# Mutating an antibody Fv against gacHH

The target is Rho GTPase-activating protein gacHH from Dictyostelium discoideum.

Target sequence: SNKESLPFRRDVIEKVINHLRENSLDTEGIFRLSGNMESVRGIVKSFAHGEPNLSFEVHNISNALKHYLRSLDPPLIPYEFFLMLLDARKNEDAETIRNIFWKIPSDNRVVLTLLVDLMVKISENSNVNKMNSKNLSIVFGPTILKPRTPTLDRMALMTETQLQCGIIQTFIEDFHYIF

Starting Fv, numbered sequentially along each chain: VH: EVQLVESGGDLVQPGGSLRLSCAASGFTFSTYWMNWVRQAPGKGLEWVSFISDSGSVIYYADSVKGRFTISRDNAKKSLYLQMTSLRAEDTAVYYCARDEWEYFDLWGQGTLVTVSS VL: EIVMTQSPATLSVSPGERATLSCRASQSVRSDLAWYQQKPGQAPRRLIYDASTRATGIPARFSGSGSGTEFTLTISSLQSEDFAIYYCQQYYDWPPTFGGGTKVEIK

A model of the two together, with the target as the first chain:
């Protein structure tokens, strides 16, 4: 597209996730509530340059991470794993989901593990932050896991979206088994 | 004032179609997740459909999948439910509901859909 | 899907008395449970969320308790405006589901 695809920078993502782990577990609506879009764009630019600027209110940083992940091409979970994961989720097959996870390239697996671990910690404090595994799956499903070519069939798109969210929910709820 | 106002409920024959609208005012509609919840006369509440703030995530109750389509227009602060292949069991008051944290903190007054031959 | 079962279906109570309403989930929903009040001809109104937290503006006579599979709504001293139908709702997993309701009526 005309919009710039951003480079995958493992070191940047690790720094951002660690910052959020230290600063976001008590934050109401983290990853769901909006940030200031001007700030968010500036923060995303700093991620792309390899020098993450984390001197912002935490909602701006969480939104920047979402935007950055959404802008990756290929996505955090590479395209070739999309249909396999959806099929495994449709069959409620956590063992197959685990097997697929371990085939993902090493750098992507490390980042995904850190990200899902953060989601687990957030969900464990959901009585304070309001972000349980279901909420987080809605936020992250279409962000991390997406098809190479989106379907034009409305029914298929709806089913795919639900399965994308279900995979993220499975990652969070079965973290100790899958990761 | 913060409110949701449904419209479009009507009497229709089985197999018919109907489009419900929900107008939001008094809050930043584009940042909220939204739901439709229905209630058959004299019966309890049944969740129907969910749509995220951007519209990217959508869920339906099994009873309406393939027949109902939820949508939103954030510029017009409006939520919609397009209903097709209507059945007698779809007869209900349909509520538009604002999703705070997966519970519904703001409800409209409802609009009645009657499906009868 | 998670089945929510409310009991009793109807509760006859005199004004000023205590009402205790039960809600049971078919599997654990942890504390992801809300209670709603619905008066005749009106939309539901949220009373309680997170099993025990009162929504803003809800009188202190309403209290919620429980976790896992067993939940209770208590109205400590019923007022004339409290005669209504009460629904519980889980939001732990898809789809969100409601109980069948408990009608609280004047004895």
């Amino acid at each position: 597209s005309n919009k710039e695809s951003l480079p995958f920078r493992r070191d940047v993502i690790e720094k951002v996730i660690n910052h959020l782990r230290e600063n976001s577990l008590d934050t109401e609506g983290i990853f769901r509530l909006s940030g200031n879009m001007e700030s968010v764009r500036g923060i995303v630019k700093s991620f792309a340059h390899g020098e993450p600027n984390l001197s912002f209110e935490v909602h701006n940083i969480s939104n920047a991470l979402k935007h950055y992940l959404r802008s990756l091409d290929p996505p955090l979970i590479p395209y070739e794993f999309f249909l396999m994961l959806l099929d495994a989720r449709k069959n409620e097959d956590a063992e197959t989901i685990r097997n697929i996870f371990w085939k993902i390239p090493s750098d992507n697996r490390v980042v995904l593990t850190l990200l899902v671990d953060l989601m687990v910690k957030i969900s464990e404090n959901s009585n304070v932050n309001k972000m349980n595994s279901k909420n987080l799956s809605i936020v992250f499903g279409p962000t991390i896991l997406k098809p190479r070519t989106p379907t034009l069939d409305r029914m298929a798109l709806m089913t795919e979206t639900q399965l994308q969210c279900g995979i993220i929910q499975t990652f969070i709820e079965d973290f100790h088994y899958i990761f | 004032e913060v409110q949701l106002v449904e419209s479009g409920g009507d009497l229709v024959q089985p197999g018919g179609s109907l489009r419900l609208s929900c107008a939001a005012s008094g809050f930043t509609f584009s940042t909220y997740w939204m739901n439709w919840v229905r209630q058959a006369p004299g019966k309890g509440l049944e969740w129907v459909s969910f749509i995220s703030d951007s519209g990217s995530v959508i869920y339906y109750a099994d009873s309406v999948k393939g027949r109902f389509t939820i949508s939103r227009d954030n510029a017009k602060k409006s939520l919609y439910l397009q209903m097709t292949s209507l059945r007698a069991e779809d007869t209900a008051v349909y509520y538009c509901a604002r999703d705070e944290w997966e519970y519904f903190d703001l409800w409209g007054q409802g609009t009645l859909v009657t499906v009868s031959s | 899907e998670i089945v929510m079962t409310q009991s009793p279906a109807t509760l006859s109570v005199s004004p000023g008395e205590r009402a205790t309403l039960s809600c049971r989930a078919s599997q654990s929903v942890r504390s992801d449970l809300a209670w709603y009040q619905q008066k005749p001809g009106q939309a539901p109104r949220r009373l309680i969320y997170d099993a025990s937290t009162r929504a803003t503006g809800i009188p202190a006579r309403f209290s919620g308790s429980g976790s896992g599979t067993e939940f209770t709504l208590t109205i400590s001293s019923l007022q004339s405006e409290d005669f209504a139908i009460y629904y519980c709702q889980q939001y732990y997993d898809w789809p969100p589901t409601f109980g069948g309701g408990t009608k609280v009526e004047i004895k």

All structures and binding effects here are computed, not measured.

## Mutant 1

A quick pass on VH Lys65→Arg/VH Glu102→Asp/VL Tyr91→Trp predicts little change in binding. VH Arg65 hydrogen-bonds to target Thr159 and Gln162, where lysine made only glancing contact. VH Asp102 gives up target Asn135 but forms a salt bridge with target Lys134, against which the larger VL Trp91 also packs. VH Asp99 and Ile58 lose their bonds to target Arg32 and Gln162, respectively, which may cancel these gains. The starting design remains the current lead.

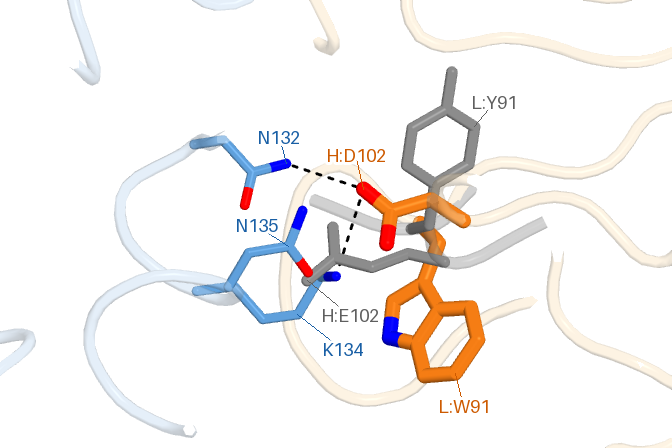
VH Glu102→Asp/VL Tyr91→Trp beside target Asn132, Lys134 and Asn135, with old side chains gray, new ones orange and target residues blue. In every panel, a dashed line is a polar contact in that particular model; a bond that most other predictions lack is treated as absent in the text.

## Mutant 2

VH Asp99→Gln/VL Asp93→Asn/VL Trp94→Tyr: predicted binding deteriorates versus the current lead. Neutral VH Gln99 loses the salt bridge and backbone hydrogen bond to target Arg32, and VH Glu100 and Trp101 also release that arginine. VL Tyr94 still rests against target Lys134, while VL Asn93 loses a marginal contact with it. A looser hold on the arginine or the smaller ring could be responsible. None is kept.

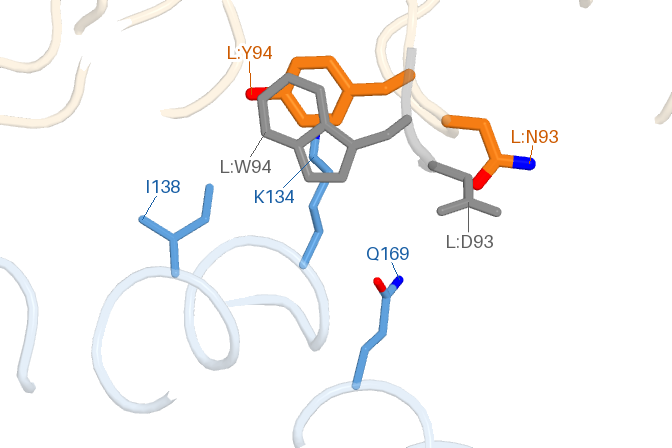
VL Trp94→Tyr/VL Asp93→Asn with target Lys134, Ile138 and Gln169.

## Mutant 3

VH Ser54→Asp/VH Gly55→Ser/VH Glu100→Lys is expected to leave binding about as is. VH Asp54 gains a salt bridge to target Arg70, while position 55 stays out of contact. Backbone hydrogen bonds from VH positions 100 and 58 to target Arg32 and Gln162 disappear, plausibly an even trade. The current lead stands.

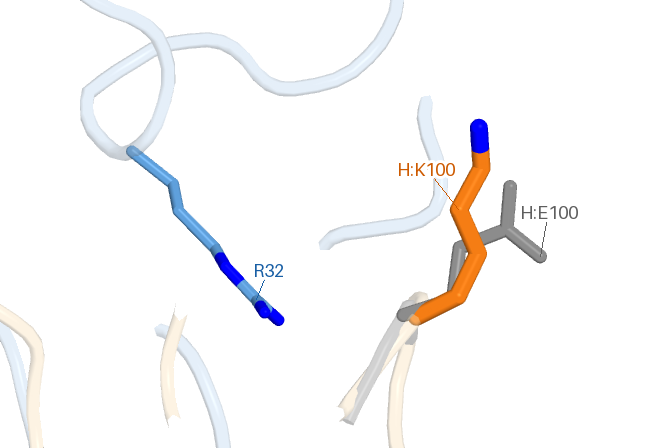
VH Glu100→Lys near target Arg32.

## Mutant 4

On a quick pass, VH Thr31→Asn/VH Glu100→Lys seems binding-neutral in the model. VH Asn31 hydrogen-bonds to target Ser34, which threonine only grazed, but VH Lys100 again lacks the backbone bond to target Arg32. The two effects may offset each other, and the pair is set aside.

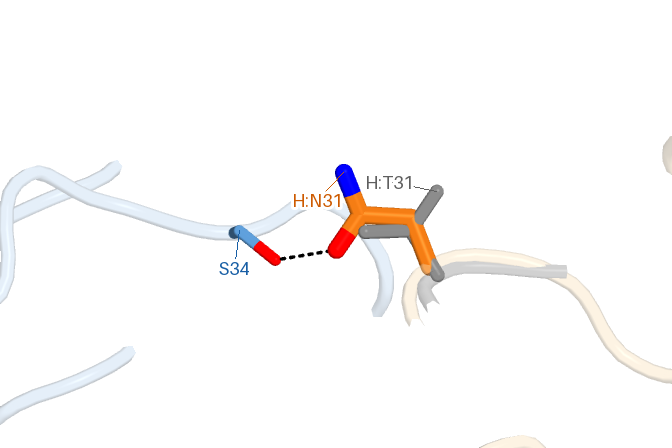
VH Thr31→Asn beside target Ser34.

## Mutant 5

VH Ser54→Phe: computed binding weakens relative to the current lead. Neither the serine nor the bulky ring touches the target consistently, so the contacts do not explain the loss. Serine stays.

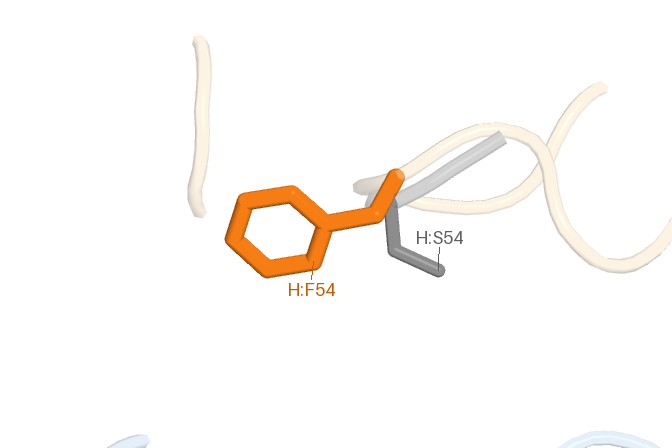
VH Ser54→Phe, with no target residue close enough to draw.

## Mutant 6

VH Thr31→Asn/VH Glu102→Asp/VL Tyr91→Trp is expected to improve binding. VH Asn31 again bonds to target Ser34. The shorter VH Asp102 replaces packing against target Lys134 with a salt bridge, this time keeping both hydrogen bonds to target Asn132 and Asn135. VL Trp91 lies against the same lysine, which tyrosine scarcely reached, although VH Glu100 loses its bond to target Arg32.

Each mutation has already appeared in a neutral mutant, so the benefit seems to depend on the combination. This becomes the current lead.

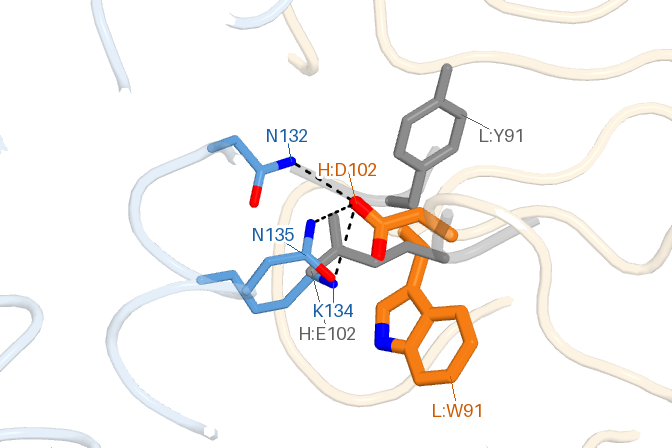
VH Glu102→Asp/VL Tyr91→Trp with target Asn132, Lys134 and Asn135.

## Mutant 7

A quick pass on VH Tyr103→Ala predicts essentially unchanged binding. Neither residue holds a target contact. Nearby, VH Trp101 gains a hydrogen bond to target Glu28 but leaves target Arg32 and Leu33, while VH Trp33 and Ser56 pick up packing elsewhere. The mutation is not adopted here.

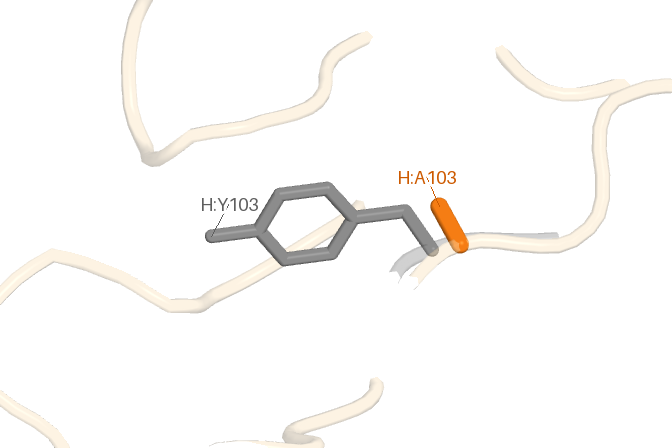
VH Tyr103→Ala, with no target residue in drawing range.

## Mutant 8

VH Asn31→Thr/VH Leu106→Ile: modelled binding falls behind the current lead. Restoring threonine removes the hydrogen bond to target Ser34, while VH position 106 stays off the target. That bond is a plausible cause, though VH Ile58 also loses its bond to target Gln162 as VH Lys65 gains one. The current lead is unchanged.

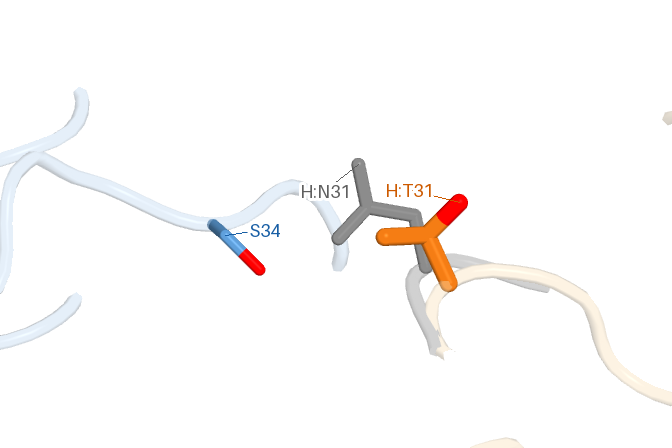
VH Asn31→Thr beside target Ser34.

## Mutant 9

VH Arg98→Lys/VH Tyr103→Ala is expected to improve binding slightly. Neither position engages the target directly. VH Trp101 again gains target Glu28 as a hydrogen-bond partner and loses target Arg32. VL Asp32 now bonds to target Asn132, and VL Trp91 makes a backbone hydrogen bond with target Lys134. Since the alanine alone was neutral, VH Lys98 probably contributes, perhaps by adjusting the loop together with it. Both enter the current lead.

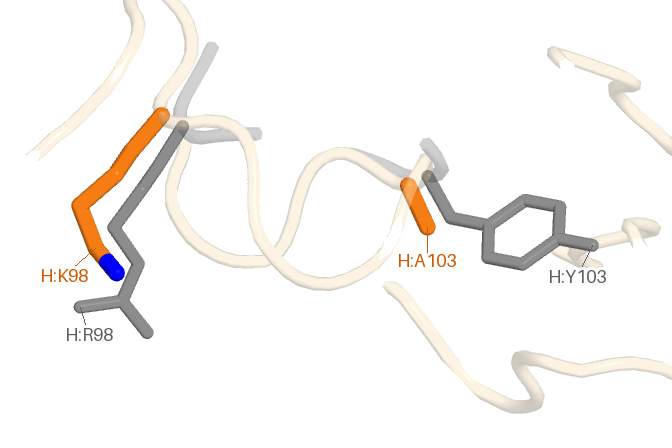
VH Arg98→Lys/VH Tyr103→Ala, with no target residue near enough to show.

## Mutant 10

A quick pass on VH Trp33→Lys/VH Asp102→Trp predicts far weaker binding. In the current lead, VH Trp33 packs against target Arg32, Asn135 and Ile138, and VH Asp102 pairs with target Lys134. The mutant cannot be placed reliably, so its contacts are unknown. Putting a positive charge near the arginine and removing the lysine's acidic partner could both hurt. Both are discarded.

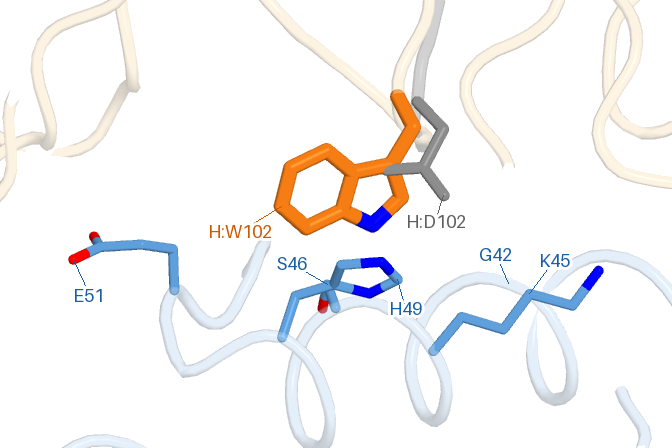
VH Asp102→Trp, with the previous binder overlaid on the new pose, near target Gly42, Lys45, Ser46, His49 and Glu51.

## Mutant 11

VH Asn31→Tyr/VH Trp33→Tyr/VH Trp101→His/VL Trp91→Glu: predicted binding deteriorates sharply versus the current lead. VH Tyr31 touches target Ser34 without a hydrogen bond, and VH Tyr33 misses target Asn135. VH His101 retains target Glu28 but loses Gly29 and Lys130. VL Glu91 gains a salt bridge to target Lys134 as VH Asp102 loses its own. Replacing three tryptophans probably sacrifices too much packing, and nothing is kept.

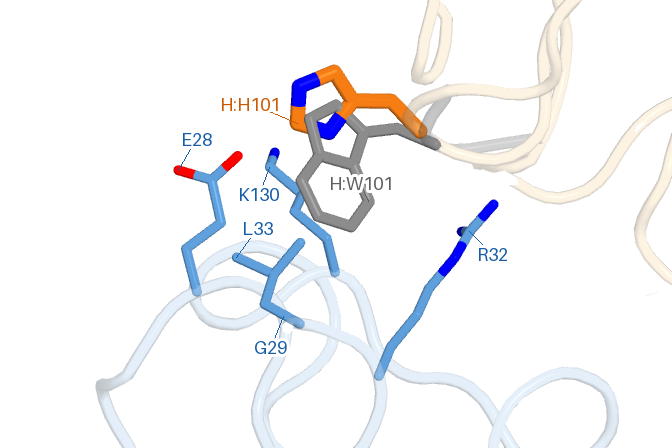
VH Trp101→His among target Glu28, Gly29, Arg32, Leu33 and Lys130.

## Mutant 12

VH Asn35→His/VH Gly66→Asp/VH Glu100→Lys/VH Leu106→Ile/VL Ala34→His is expected to strengthen binding. VH position 66 only brushes target Met155, before and after, and the others make no lasting contact. However, VH Trp101 regains target Arg32, and VL Trp91 now reaches target Ile138. The gain may come indirectly from better-seated rings, with no single mutation identifiable as the cause. All five join the current lead.

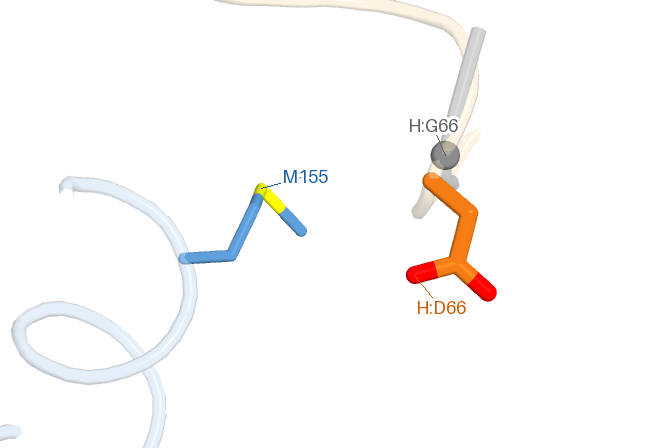
VH Gly66→Asp near target Met155.

## Mutant 13

On a quick pass, VH Ser52→Thr/VH Lys100→Glu seems to hurt modelled binding. VH position 52 still just grazes target Ile138, and VH position 100 remains out of contact. Elsewhere, VL Asp93 loses a hydrogen bond to target Gln169, while VH Phe68 gains a backbone bond to target Arg154. These shifts offer no clear explanation. The pair is dropped.

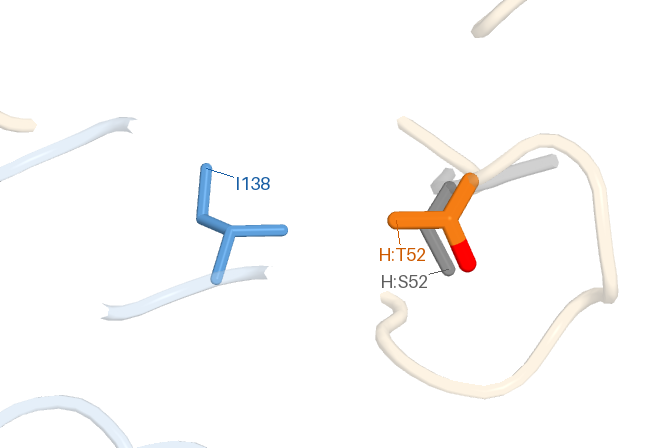
VH Ser52→Thr beside target Ile138.

## Mutant 14

VH Trp33→Phe/VL Trp94→Glu: computed binding drops far below that of the current lead. VH Phe33 keeps target Arg32 and Ile138 but loses Asn135. VL Glu94 abandons the packing against target Lys134 and Ile138 without forming a salt bridge, and VL Asp93 loses target Gln169. Reduced aromatic surface is a likely cause, despite added contacts at VH Asn31. Neither mutation is retained.

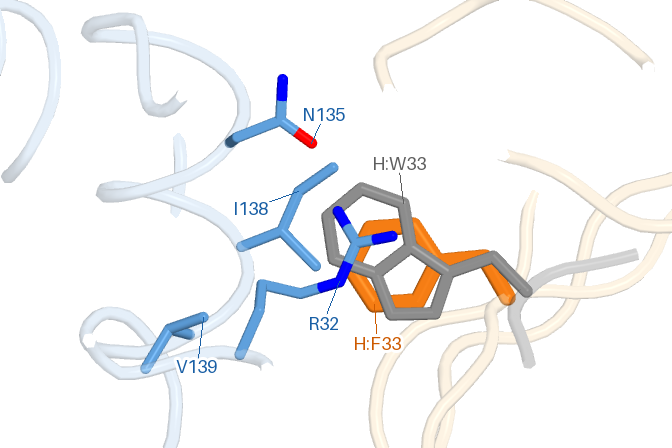
VH Trp33→Phe with target Arg32, Asn135, Ile138 and Val139.

## Final design and target preferences

Mutant 12 is the best overall, with predicted binding far better than the start. It combines the mutations of mutants 6, 9 and 12.

Final sequence: VH: EVQLVESGGDLVQPGGSLRLSCAASGFTFSNYWMHWVRQAPGKGLEWVSFISDSGSVIYYADSVKDRFTISRDNAKKSLYLQMTSLRAEDTAVYYCAKDKWDAFDIWGQGTLVTVSS VL: EIVMTQSPATLSVSPGERATLSCRASQSVRSDLHWYQQKPGQAPRRLIYDASTRATGIPARFSGSGSGTEFTLTISSLQSEDFAIYYCQQWYDWPPTFGGGTKVEIK

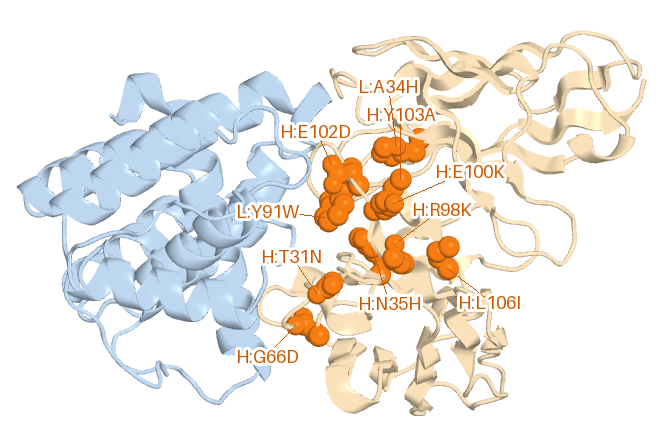
The final complex, with the target pale blue, the binder pale orange and side chains that differ from the start as orange spheres.

The predictions favor broad aromatic side chains at the core. VH Trp33 covers target Arg32, Asn135 and Ile138, VH Trp101 lies against the target loop residues Glu28, Gly29, Arg32, Leu33 and Lys130, and VL Trp91 and Trp94 share target Lys134 and Ile138. VH Phe50 and Val57 through Tyr60 extend this packing along the target's helices.

Around that core, the favored design places short acids, VH Asp102 and VL Asp50, opposite target Lys134 and Lys130. Polar VH Asn31 and VL Asp93 supply hydrogen bonds to target Ser34 and Gln169.

The predictions disfavor phenylalanine at VH position 54 and replacing the interface tryptophans with smaller rings or charged residues, although those replacements were only tried in combinations. Adding a salt bridge brings no predicted gain in the mutants that lose several established contacts along with it.